Fitting a nanobody to a beta-barrel surface

A phenylalanine projects from a beta strand of the target, in a site rich in prolines and other nonpolar residues. The target is an outer membrane protein beta-barrel domain-containing protein from Sphingobacterium, possibly a single domain of it, and the binder is a nanobody.

Target sequence: MTATTVRAQHKKFSAQAFDGIIVGGYADNGAYINCTGPAMKYTTQKWNLTLGFLPSIKIKEDPSVVKNATFTPTLGFGATLTIFKHLALQVPAFYIPKTNVDNGRWTLGIGLGYKI

Starting nanobody: QVQLQESGGGLVQAGGSLRLSCAASGNTFFIVAMGWYRQAPGKERELVASIFGFVFTNYADSVKGRFTISRDNAKNTVYLQMNSLKPEDTAVYYCAAADPFNGNIDPLRESSYQYWGQGTQVTVSS

All structures here, and every verdict on whether a swap helps or hurts binding, are computed rather than measured. Residues are numbered sequentially along each chain, not by an antibody scheme.

What does F56->L do in the binder's CDR2, where the ring lies against target I33, N34, S56 and I57? It is predicted to be very damaging. The variant has no reliable placement on the target, perhaps because leucine cannot cover the strands as a flat ring does.

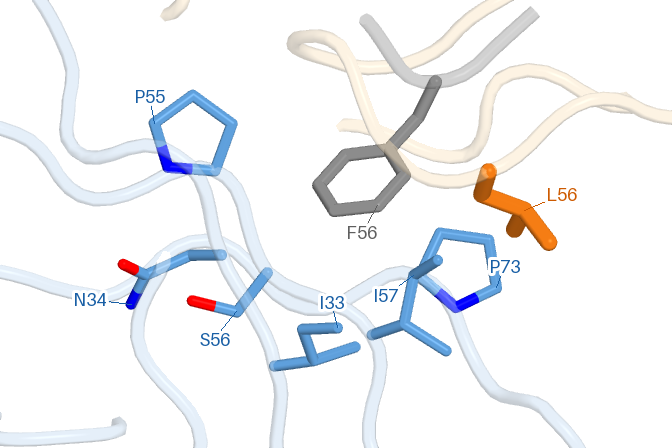
F56->L near target I33, N34, S56 and I57, with the old side chain gray, the new one orange and target residues blue. In every panel, a dashed line is a polar contact in that particular model; a bond that most other predictions lack is treated as absent in the text.

Binder F30, in CDR1, rests on target F53. What follows from F30->N? Predicted affinity falls steeply, and no convincing complex emerges. A small polar amide is probably a poor substitute for contact between two rings.

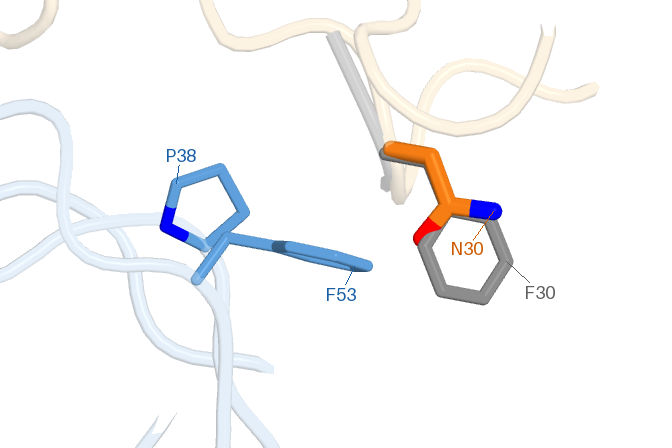
F30->N overlaid on the earlier pose, beside target P38 and F53.

How does F52->P fare, at a CDR2 position touching target P55, P73 and T74? The predicted effect is strongly negative, and the binder's position becomes uncertain. Proline removes the aromatic ring and constrains the backbone, and either could be responsible.

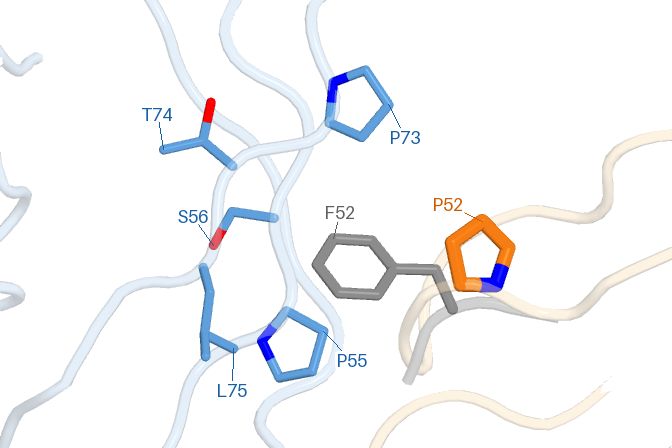
F52->P overlaid on the earlier pose, beside target P55, P73 and T74.

Still in the starting design, CDR1 residue V32 meets target P38, F53 and L75. What if V32->I is paired with F52->Y? Predicted affinity rises, and this variant becomes the best design so far. Binder I32 now touches target P38 and P55. Binder Y52 lies against target P55, S56, I57 and P73 and hydrogen bonds to the backbone of S56 and T74. Elsewhere, binder F29 gains target Q16 and A17, binder I105 gains T74, and binder F56 loses S56. The hydrogen bonds plausibly help, but this variant cannot separate the swaps.

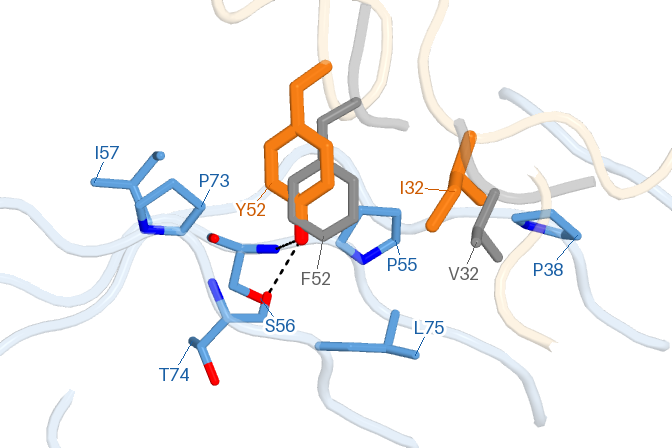
V32->I and F52->Y among target P38, P55, S56 and T74.

In this new design, CDR3 residue P100 sits on target F53. What comes of P100->N? The modelled interaction gets much weaker, with no dependable binding geometry. Proline may supply both a nonpolar surface for the target ring and a constraint on the loop.

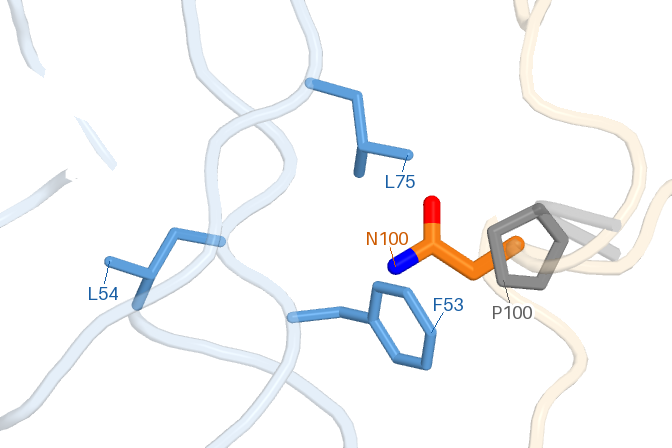
P100->N overlaid on the earlier pose, near target F53 and L75.

What about Y52->F alone, removing the hydroxyl from the binder residue that bonds to target S56 and T74? The swap is predicted to be damaging. The ring keeps target P55 and P73 but loses S56, I57 and the hydrogen bonds, while binder F29 leaves target A17. In this setting the hydroxyl appears to help anchor the ring.

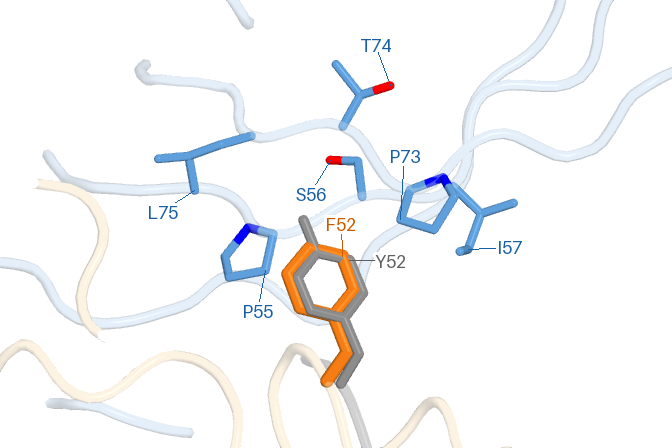
Y52->F beside target P55, S56, P73 and T74.

Binder I32 leans on target P38 and P55. How does I32->T compare? Predicted affinity falls. Threonine touches the same prolines and binder P100 gains target L75, so the contacts alone do not explain the result. A smaller, more polar side chain may suit these nonpolar rings less well.

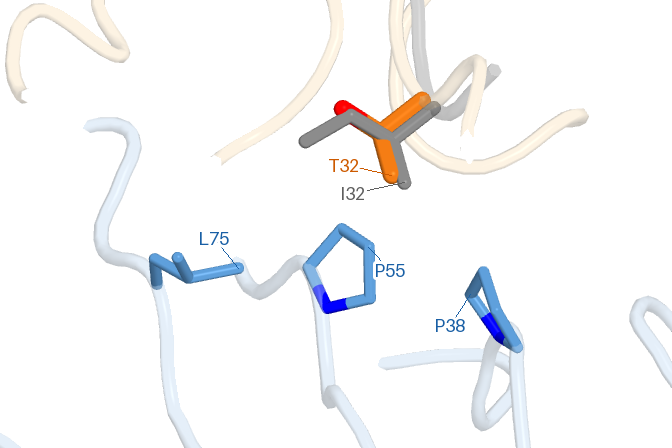
I32->T with target P38, P55 and L75.

What happens when Y52->F joins P100->T and I105->L? Here binder Y52 bonds to the target backbone, P100 touches target F53, and I105, also in CDR3, touches target T74 and L75. The predicted effect is strongly negative. The binder shifts: its F52 lacks the hydrogen bonds, T100 meets target L75 instead of F53, and L105 keeps its partners. Binder F54 moves off target A17 toward G20 and I22, binder I32 trades target P38 for F18, and binder V55 loses C35. No single swap can be blamed for the rearrangement.

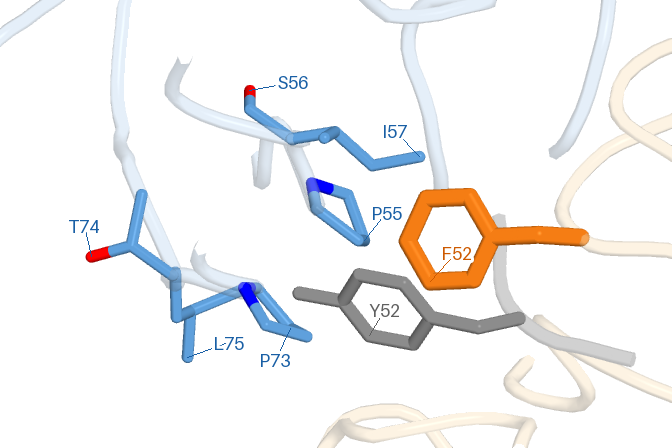
The Y52->F swap near target P55, S56, I57 and P73.

Binder G53, in CDR2, only grazes target C35 and P55. What results from G53->F together with P100->L and I105->L, which alter the CDR3 residues on target F53, T74 and L75? Predicted affinity falls sharply, and the binder finds no clear seat. Crowding where glycine stood or loss of the proline could account for this.

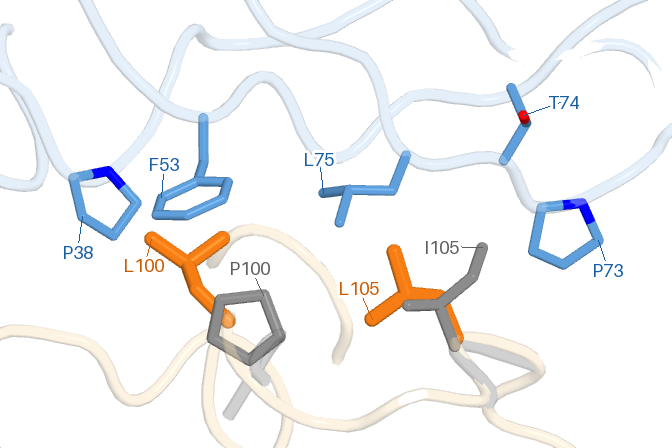
P100->L and I105->L overlaid on the earlier pose, near target F53, T74 and L75.

CDR1 residue F29 spans target A15, Q16, A17 and P38. How does F29->N fare when combined with G53->R at that lightly touching glycine? The pair is predicted to be very damaging and yields no trustworthy complex. Losing the ring may be costly, as may placing a long charged side chain beside a nonpolar surface.

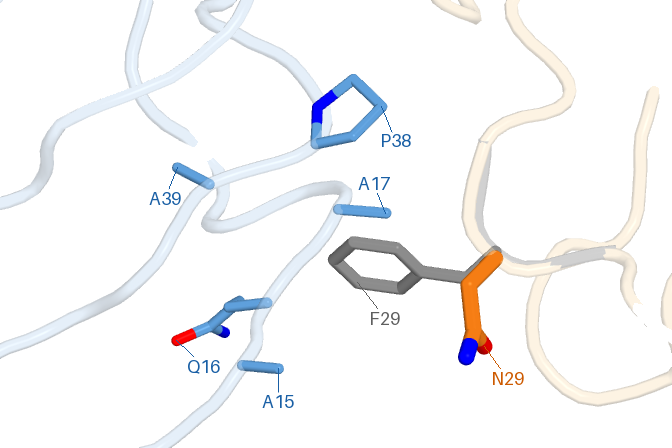
F29->N overlaid on the earlier pose, beside target A15, Q16, A17 and P38.

What do Y52->W, F54->M and D106->M do together? Binder Y52 bonds to target S56 and T74, F54 in CDR2 covers target A17 and F18, and D106 in CDR3 brushes target P73. The modelled interaction gets far weaker, leaving no reliable contacts to inspect. Tryptophan may be too bulky, or methionine a poor stand-in for a ring.

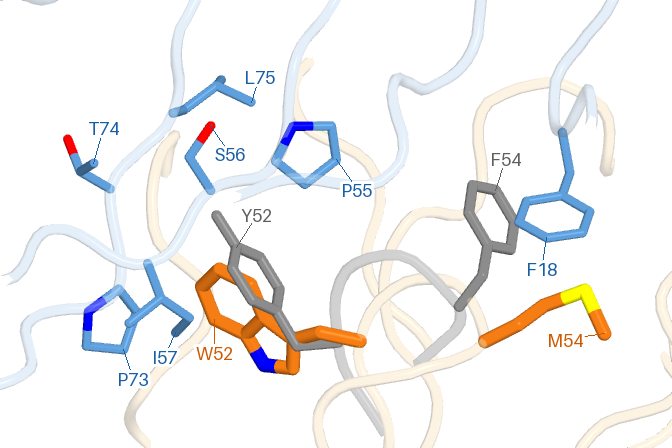
Y52->W and F54->M overlaid on the earlier pose, near target F18, P55 and P73.

Binder F30 touches target P38 and F53, binder F54 covers A17 and F18, and CDR3 residue P107 rests on target P73. What is the effect of F30->Y, F54->L and P107->S? Predicted affinity falls a long way, and the docking is uncertain. The binder again loses its ring at position 54, which is suggestive, though the other swaps could equally be the cause.

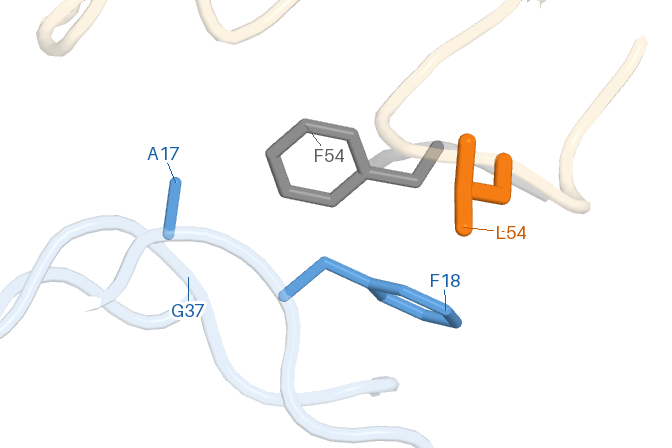
F54->L overlaid on the earlier pose, beside target A17, F18 and G37.

What if F30->L, facing target P38 and F53, comes with F56->W, facing target I33, N34 and I57? The predicted effect is negative. Binder L30 keeps its partners, but W56 retains only target I57, and binder F54 loses target A17. This hints at a poor fit for tryptophan without clearing the leucine.

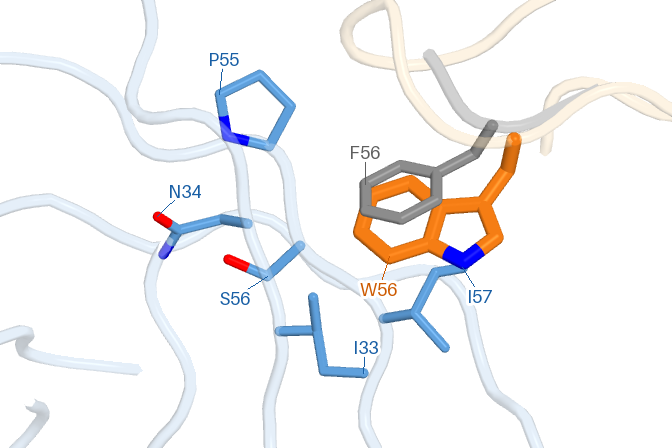
F56->W near target I33, N34 and I57.

How does P107->G fare alone, removing the binder ring that rests on target P73? It is predicted to be advantageous and joins I32 and Y52 in the best design so far. Binder G107 makes a backbone-to-backbone hydrogen bond with target P73, and binder L108 now lies against that proline, although binder I105 loses target T74. Unlike proline, glycine has a backbone NH to donate, and its flexibility probably helps the loop present it.

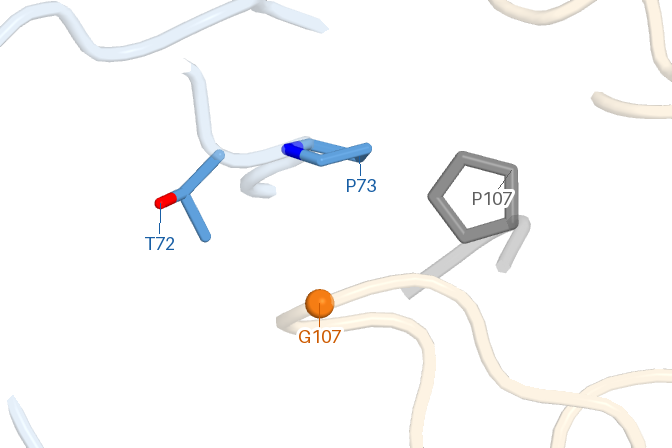
P107->G beside target T72 and P73, with the old binder overlaid on the new pose.

Binder Y52 still bonds to the target backbone, while I105 touches target L75 and D106 skims P73, T74, L75 and P97. What follows from Y52->F, I105->L and D106->G? The modelled interaction gets weaker. Binder F52 keeps the ring contacts and L105 reaches target T74 and L75, but G106 has no lasting partner. The hydrogen bonds from binder positions 52 and 107 disappear, a likely source of the cost.

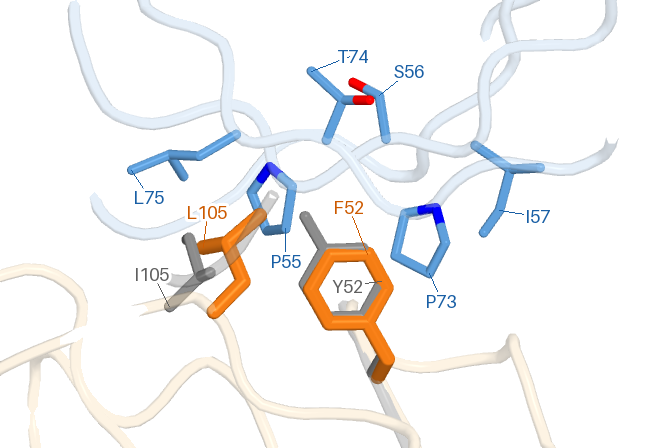
Y52->F and I105->L among target P55, S56, T74 and L75.

What if Y52->F, at that same hydrogen-bonding position, comes instead with F54->Y, over target A17 and F18, and D106->Y, at the lightly touching aspartate? Predicted affinity rises, and all three swaps are kept. Binder F52 holds target P55, S56, I57 and P73 without the hydrogen bonds. Binder Y54 adds target G37, and Y106 settles on target T74 and P97. The added packing, perhaps with the removal of a charge, seems to outweigh the lost hydroxyl, though neither new tyrosine can be credited alone.

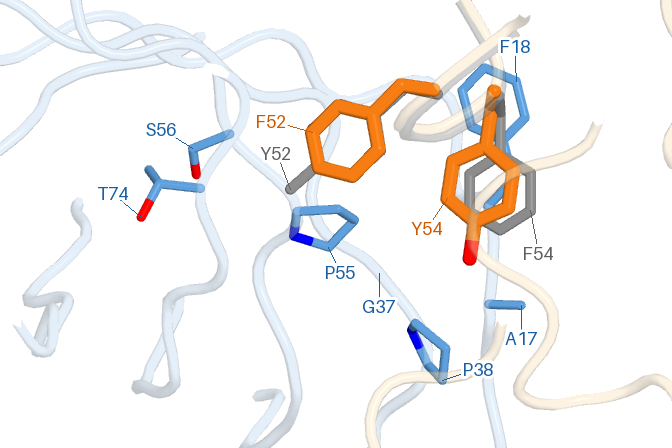
Y52->F and F54->Y among target A17, F18, G37 and P55.

This last variant is the best overall, with a far stronger modelled interaction than the start. It differs from the start by V32->I, F54->Y, D106->Y and P107->G.

Final nanobody: QVQLQESGGGLVQAGGSLRLSCAASGNTFFIIAMGWYRQAPGKERELVASIFGYVFTNYADSVKGRFTISRDNAKNTVYLQMNSLKPEDTAVYYCAAADPFNGNIYGLRESSYQYWGQGTQVTVSS

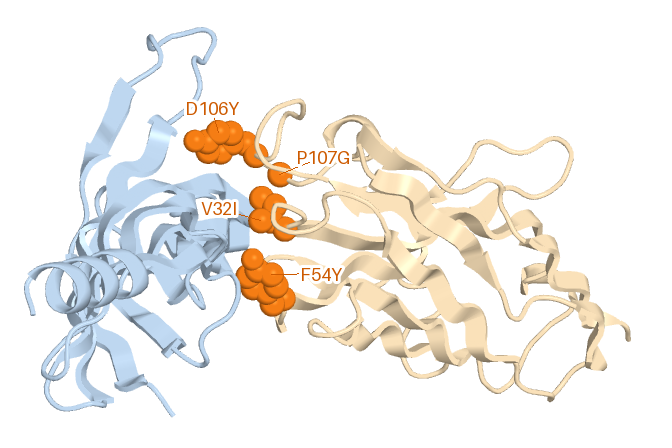
The whole final complex, with the target pale blue, the binder pale orange and side chains that differ from the start as orange spheres.

The predictions favor a broad nonpolar binder face rich in rings. In CDR1, that means F29 over target A15 to A17, F30 on target P38 and F53, and isoleucine rather than threonine at position 32, against target P38 and P55. In CDR2, they favor F56 on target I33, N34 and I57, and phenylalanine or tyrosine at positions 52 and 54, facing target P55 and F18 respectively. Tyrosine is preferred at 52 in the direct comparison, but it is untested alongside Y54 and Y106. In CDR3, they favor P100 on target F53, a glycine at 107 that bonds to the backbone of target P73, and possibly Y106 on target T74 and P97.

The predictions argue against asparagine at binder positions 30 and 100, proline at 52 and leucine at 56. Tryptophan at 52 or 56, bulky residues at 53, and loss of the ring at 29 or 54 also look unfavorable, though that evidence comes only from combined swaps.